# Editing a nanobody against chloroplast ribosomal protein S8

The target was the chloroplastic 30S ribosomal protein S8 of Rhodosorus marinus, a component of the small ribosomal subunit. The site spanned several strands and loops, mixing hydrophobic side chains with charged ones.

Target sequence: MRPPRMGKQMGFDHMSALLSRLNIAGRSGKATIKIPRSLEIQQTINVLLKEGFIRGVTPFGNGMYDHHYYKVHLKFDDKGLPVVKTARRISKPGRSIEVEIKYLPPCMNGLGIFLLKTRKYGVLSDKDARRLQADGELLGLVF

Starting nanobody: EVQLVESGGGVVQPGGSLRLSCVASRISLSSDLTAWYRQTPGNQRDWLATIISKVPPMYADSVKGRFTVSRDNAKNTVYLQMNSLRPEDTALYYCRDFQSGYWGQGTLVTVSS

The two are predicted to dock like this:
Amino acid sequence: MRPPRMGKQMGFDHMSALLSRLNIAGRSGKATIKIPRSLEIQQTINVLLKEGFIRGVTPFGNGMYDHHYYKVHLKFDDKGLPVVKTARRISKPGRSIEVEIKYLPPCMNGLGIFLLKTRKYGVLSDKDARRLQADGELLGLVF
Amino acid sequence: EVQLVESGGGVVQPGGSLRLSCVASRISLSSDLTAWYRQTPGNQRDWLATIISKVPPMYADSVKGRFTVSRDNAKNTVYLQMNSLRPEDTALYYCRDFQSGYWGQGTLVTVSS
């Protein structure tokens, strides 16, 4: 099935899809996952890359100039286990959870991250949101 | 109106145990991120423990191994089991529900001989 465009048709939640696919692919040992392009997904992937949870990302799609997807390259440790142990959606469409960064606890004592959608900076990890004093919507966690 | 009520605080000797409860009205704690904090006078609230559905519970280093957070969905209640209590655990204890952003009123725990 072709993923929908960056519309809201049929209530599709690309963030939930990304996090779910990270969990499933990691457990099955898949080297890559595909996820539809969007600004929010791009920003989230950049956070995951910066924090060392994924190895890389490349554009993907049909034809040379029509990239509807990202291909996310998963990261595995020296024992062959996935670096992403758990990825969990917290806020959902219609059920936004807004947090003040000063009261957001650390994820797994700093071994993981919370993903926040901020007004000014886009999607940040809780680590960067704390440094920038940015509140936002608690999208999910990765560890 | 959403309300969180902490209970179970009291006076206990060092080495003792207490179980705190956080009960919510008008929201379900079973699908939310709930966390416990404590506060001493003049200080910021310190994070202690976090419970989220389908994620292992998380603990601050200062309480790991002594405190356990758990949930009873039927009673819409989150618990903090505190064992091996020490005088430095004396504080006002709060739960917070992140869906609503509300804090409870707090329950006082005093550990003294």

All structures and outcomes here were computed predictions, and none was measured in an experiment. Numbering runs sequentially along each chain, without an antibody scheme. Edited residues belong to the nanobody, and the partners they touch belong to the target.

## Design 1

Leucine 29 to glutamine in CDR1 came with threonine 50 to valine in CDR2. Leu29 had no lasting contact, and Thr50 only grazed Pro105. The modelled interface improved greatly, and both edits were kept.

Val50 packed against Pro105, while Gln29 brushed Arg95. Nanobody Ile52 gained packing on Phe114, and nanobody Asp61 lost its hydrogen bond to Asn109. Replacing a hydroxyl with a methyl probably suited the nonpolar proline ring, though neither edit was tested alone.

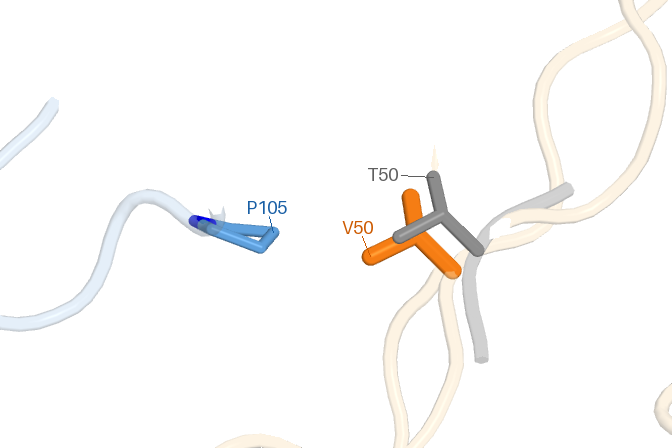
Threonine 50 to valine beside target Pro105, with the old side chain gray, the new one orange and the target blue. Dashes in these pictures mark polar contacts in a single prediction; the discussion ignores those that don't recur across predictions.

## Design 2

The edits were valine 55 to phenylalanine in CDR2 and glutamine 99 to aspartate in CDR3. Val55 had rested on Leu141 and Phe143, and Gln99 had hydrogen-bonded to Arg95. The pair was predicted to destabilize the complex severely and was dropped.

Phe55 kept Phe143 but traded Leu141 for Thr86 and Met108. Asp99 hardly reached Arg95, and nanobody Arg96 lost its salt bridge to Glu100. The bulky ring may have shifted the fit.

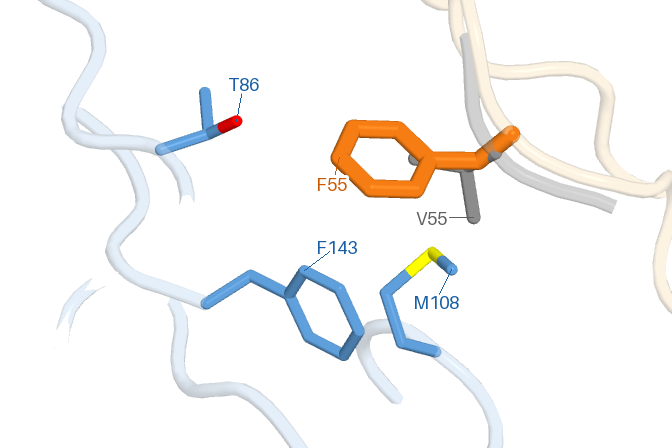
Valine 55 to phenylalanine near target Thr86, Met108 and Phe143, with the old binder laid onto the new pose.

## Design 3

Serine 53 to asparagine and lysine 54 to arginine in CDR2 accompanied phenylalanine 98 to tyrosine in CDR3. Ser53 had made a backbone hydrogen bond to Arg88, which Lys54 grazed, and Phe98 had packed against Val99. This design underperformed Design 1 in silico.

Asn53 lost the bond, and Arg54 put positive charge close to Arg88, possibly repelling it. Tyr98 kept Val99 and hydrogen-bonded to the Tyr103 backbone. Any of the three could have contributed.

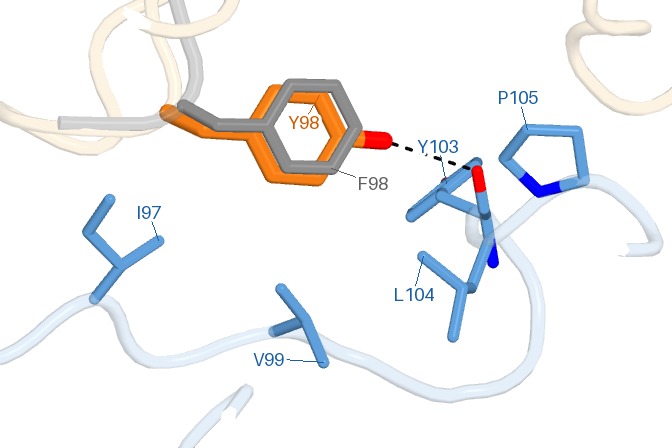
Phenylalanine 98 to tyrosine among target Ile97, Val99, Tyr103, Leu104 and Pro105.

## Design 4

Phenylalanine 98 to tyrosine was made alone, altering the ring that lay against Val99. The edit was expected to hurt, so Design 1 remained the best design so far.

Tyr98 again bonded to the Tyr103 backbone, but nanobody Gln99 lost its bond to Arg95. The new bond perhaps failed to repay that loss and the cost of stripping water from a hydroxyl.

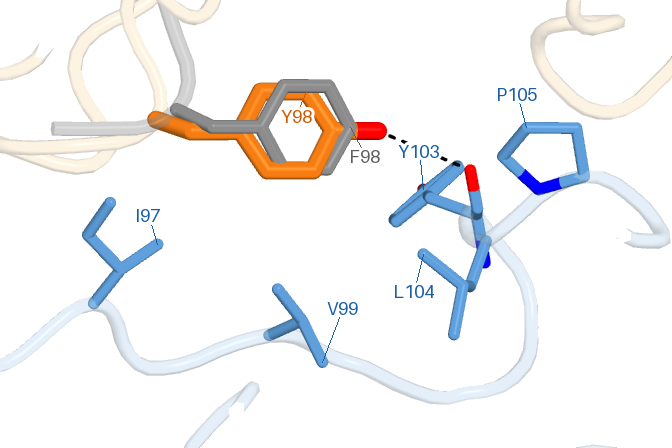
Phenylalanine 98 to tyrosine beside target Val99, Tyr103 and their neighbours.

## Design 5

This design combined aspartate 32 to arginine in CDR1, serine 53 to threonine and glutamine 99 to aspartate. Asp32 had skimmed Arg95, Ser53 had its backbone bond to Arg88, and Gln99 had bonded to Arg95. Together the edits were predicted to stabilize the complex, and all were carried forward.

Arg32 hydrogen-bonded to the backbones of Ile90 and Arg95 and lay along Arg95 and Ile97. Asp99 formed a salt bridge with Arg95 and packed against Ile97. Nanobody Gln29 settled onto Arg95, while Thr53 had no persistent contact. The aspartate plausibly offset repulsion between the two arginines. It had made no such bridge in Design 2, suggesting that its surroundings mattered.

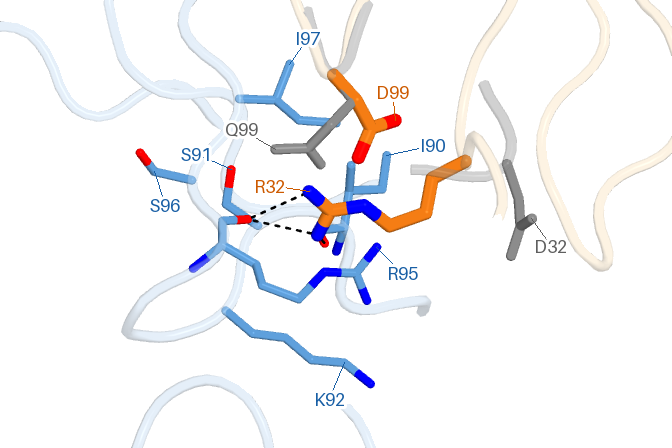
Aspartate 32 to arginine and glutamine 99 to aspartate around target Ile90, Arg95 and Ile97.

## Design 6

Glutamine 29 to glycine was paired with methionine 58 to glutamine in CDR2. Gln29 had bonded to and packed against Arg95, and Met58 had covered Cys107 and Met108. The modelled interface fared about the same, and neither edit was kept.

Gly29 lost contact, whereas Gln58 retained Met108 and hydrogen-bonded to Asn109, and nanobody Ile52 reached Leu141. Gains and losses may have cancelled.

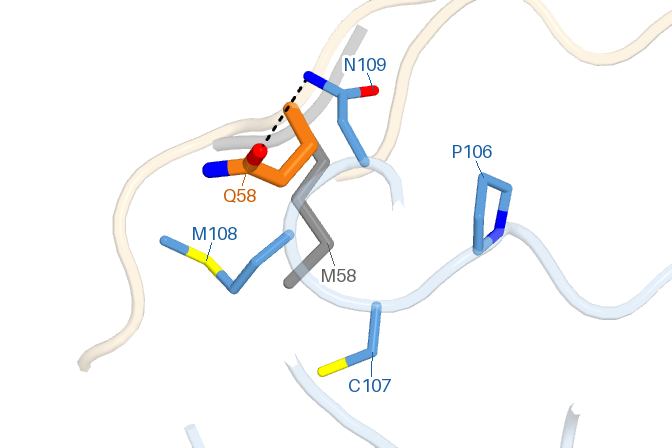
Methionine 58 to glutamine beside target Pro106 through Asn109.

## Design 7

Next came valine 50 to alanine and, in CDR3, arginine 96 to tyrosine. Val50 had sat against Pro105, and Arg96 had formed a salt bridge with Glu100. The modelled interface deteriorated relative to Design 5.

Ala50 scarcely reached the proline, and Tyr96 found no steady partner. Lost packing, lost charge pairing or both could explain it.

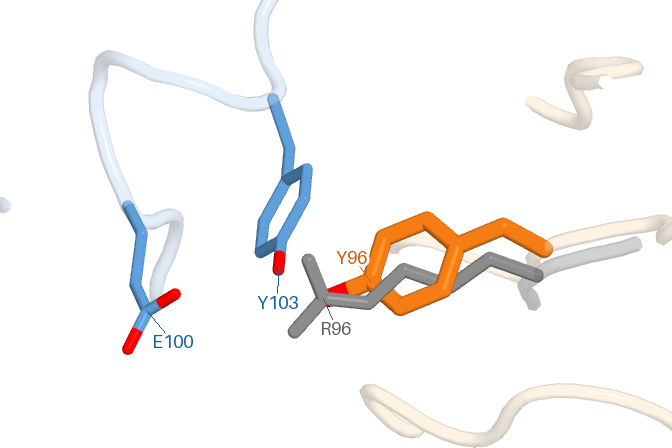
Arginine 96 to tyrosine near target Glu100 and Tyr103.

## Design 8

Phenylalanine 98 to proline replaced the side chain resting on Val99. It underperformed by a wide margin in silico and was discarded.

No reliable pose emerged, so contacts could not explain the result. Proline removes the aromatic ring and constrains the backbone, which may have distorted CDR3.

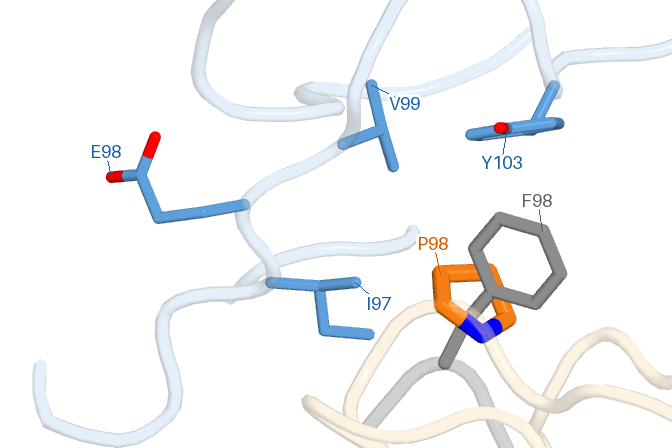
Phenylalanine 98 to proline with target Ile97, Glu98, Val99 and Tyr103.

## Design 9

Arginine 32 to asparagine came with proline 56 to tryptophan in CDR2. Arg32 had bonded to the Ile90 and Arg95 backbones, and Pro56 had lightly touched Phe143. The edits were expected to hurt greatly and were not kept.

The nanobody could not be placed with confidence. Shorter reach at position 32 and added bulk at 56 were therefore only possible causes.

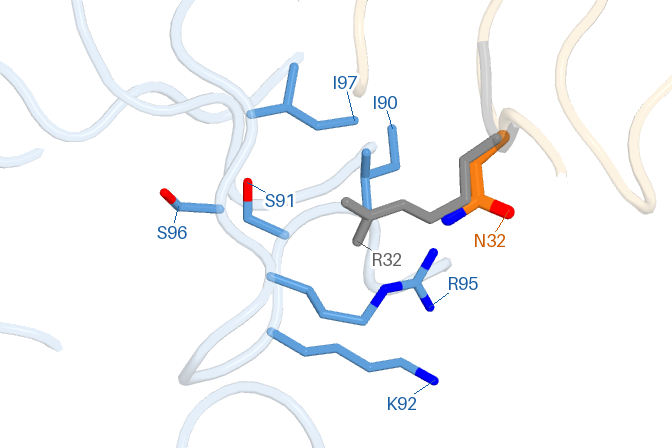
Arginine 32 to asparagine near target Ile90, Arg95 and Ile97, with the variant laid onto the earlier design's pose.

## Design 10

The single edit aspartate 99 to asparagine changed the residue that paired with Arg95 and packed against Ile97. The modelled interface deteriorated sharply from Design 5.

Asn99 merely brushed Ile97. In the nanobody's CDR1, Gln29 lost its packing on Arg95, Ser30 its backbone bond to Arg95, and Arg32 its bond to Ile90. Since asparagine is nearly the same size, the negative charge probably held this network together.

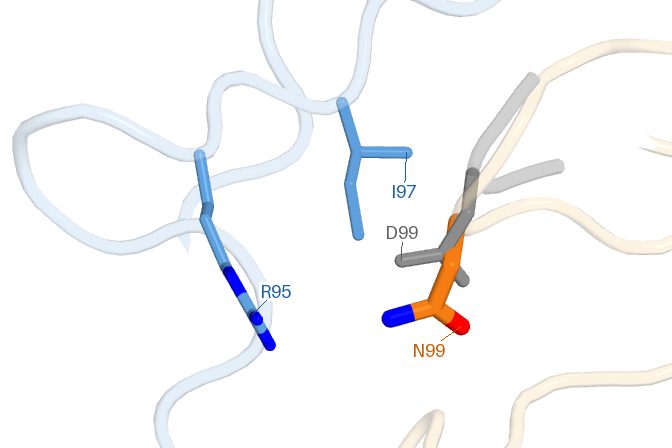
Aspartate 99 to asparagine beside target Arg95 and Ile97.

## Design 11

Tyrosine 59 to aspartate in CDR2 joined phenylalanine 98 to methionine and aspartate 99 to asparagine. Tyr59 had grazed Asn109, Phe98 had rested on Val99, and Asp99 had paired with Arg95. The set was predicted to destabilize the complex strongly and was dropped.

Met98 made only glancing contacts, and the salt bridge vanished with the same three CDR1 contacts. Gains, including backbone bonds from nanobody Asp59 to Asn109 and nanobody Thr53 to Arg88, apparently could not compensate.

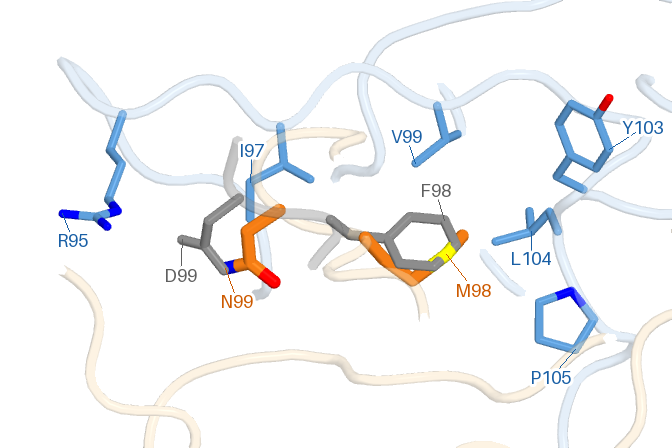
Phenylalanine 98 to methionine and aspartate 99 to asparagine near target Arg95, Ile97, Val99 and Tyr103.

## Design 12

The edits were arginine 32 to proline, valine 55 to tyrosine and aspartate 99 to phenylalanine. Arg32 and Asp99 had engaged Arg95 and Ile97, and Val55 had packed against Leu141. In silico, this design heavily underperformed Design 5.

Pro32 packed against Ile90 and Ile97, Tyr55 against Thr86 and Met108, and Phe99 against Arg95 and Ile97. Such packing seemed a poor substitute for the hydrogen bonds and salt bridge.

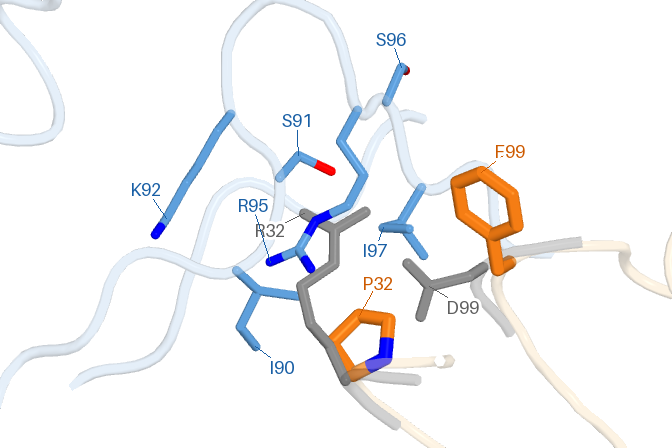
Arginine 32 to proline and aspartate 99 to phenylalanine around target Ile90, Arg95 and Ile97.

## Design 13

Arginine 32 to lysine was combined with lysine 54 to glycine. Arg32 had bonded to the Ile90 and Arg95 backbones, while Lys54 had skimmed Arg88. The pair was expected to hurt and was set aside.

Lys32 lost those bonds and sat near the like-charged Lys92, while Gly54 still grazed Arg88. Arginine's branched hydrogen-bonding group probably offered more than charge alone, although glycine might also have loosened CDR2.

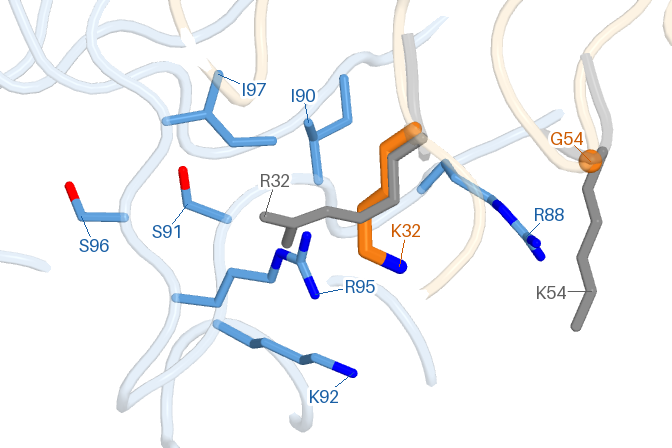
Arginine 32 to lysine and lysine 54 to glycine near target Arg88, Ile90, Lys92 and Arg95.

## Design 14

Aspartate 99 to tryptophan again replaced the partner of Arg95. The modelled interface deteriorated greatly, leaving Design 5 the best design so far.

Trp99 lay against Arg95 and Ile97, and packing appeared elsewhere on Ile90 and Met108. Yet the CDR1 contacts lost with asparagine disappeared here too, again implicating the missing charge.

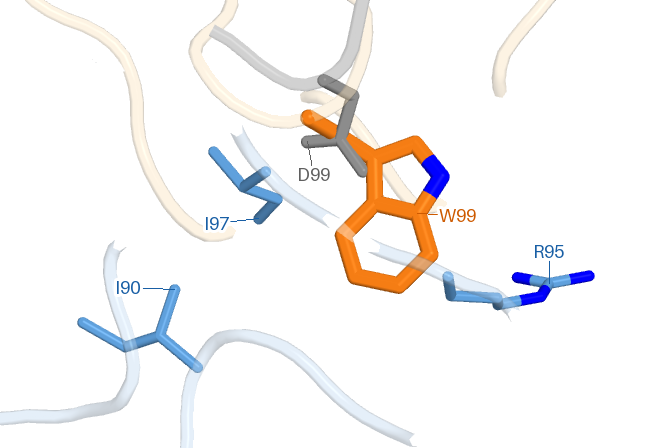
Aspartate 99 to tryptophan with target Ile90, Arg95 and Ile97.

## Design 15

Glutamine 29 to leucine accompanied arginine 96 to lysine. Gln29 had hydrogen-bonded to Arg95, and Arg96 had paired with Glu100. The edits were predicted to destabilize the complex and were dropped.

Neither new residue held a contact, and nanobody Ser30 lost its backbone bond to Arg95. Leucine's side chain cannot hydrogen-bond, and lysine may have been too short for Glu100, but their effects were not separated.

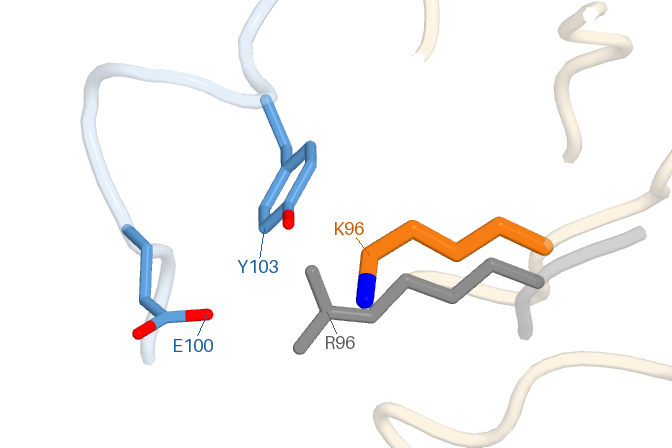
Arginine 96 to lysine near target Glu100 and Tyr103.

## Design 16

Leucine 33 to methionine altered a CDR1 residue that had just reached Leu138. This design outperformed Design 5 in silico, and the edit was kept.

Met33 packed against both Pro105 and Leu138. Its longer, flexible chain probably filled hydrophobic space that branched leucine could not.

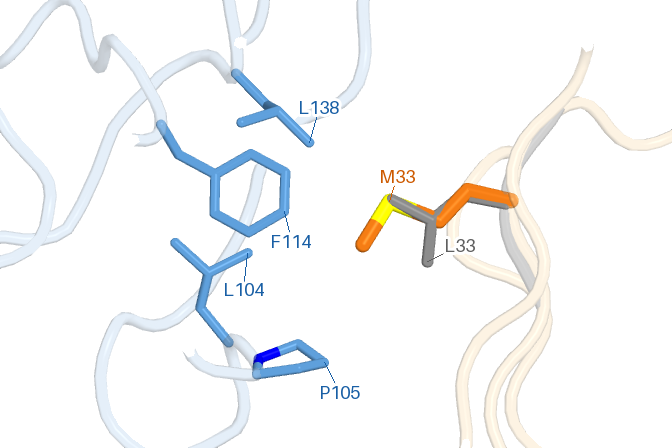
Leucine 33 to methionine among target Leu104, Pro105, Phe114 and Leu138.

## What the predictions favor

Design 16 was the best overall, far outperforming the start in silico with a confidently modelled interface. Its new residues were Gln29, Arg32, Met33, Val50, Thr53 and Asp99.

Final nanobody: EVQLVESGGGVVQPGGSLRLSCVASRISQSSRMTAWYRQTPGNQRDWLAVIITKVPPMYADSVKGRFTVSRDNAKNTVYLQMNSLRPEDTALYYCRDFDSGYWGQGTLVTVSS

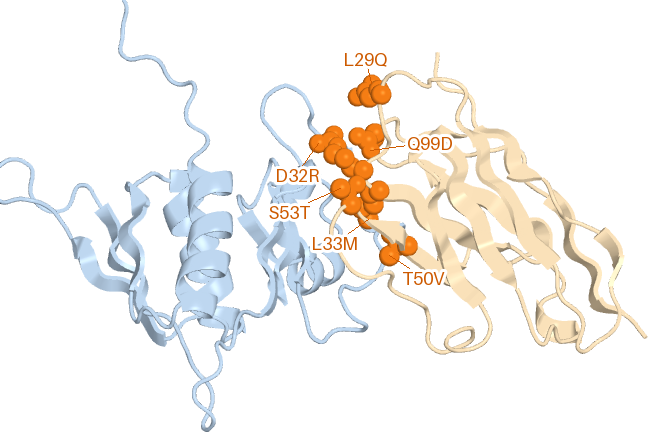
The final complex, with the target pale blue, the nanobody pale orange and side chains differing from the start as orange spheres.

The predictions favor a polar network around target Arg95, with aspartate at binder position 99 and, on less direct evidence, arginine at 32. They also favor binder Arg96 opposite Glu100 and binder Phe98 against Val99. Moderately sized hydrophobic side chains at binder positions 33, 50, 52 and 55 suit the surface formed by Pro105, Phe114, Leu138, Leu141 and Phe143. The unedited framework aromatics Tyr37, Trp47 and Trp103 cover target Tyr103, Pro105 and Pro106.

Single edits argue against neutralizing binder position 99 within that network, or placing tyrosine or proline at 98. Combined edits caution more tentatively against replacing either arginine or putting large aromatics at 55 and 56.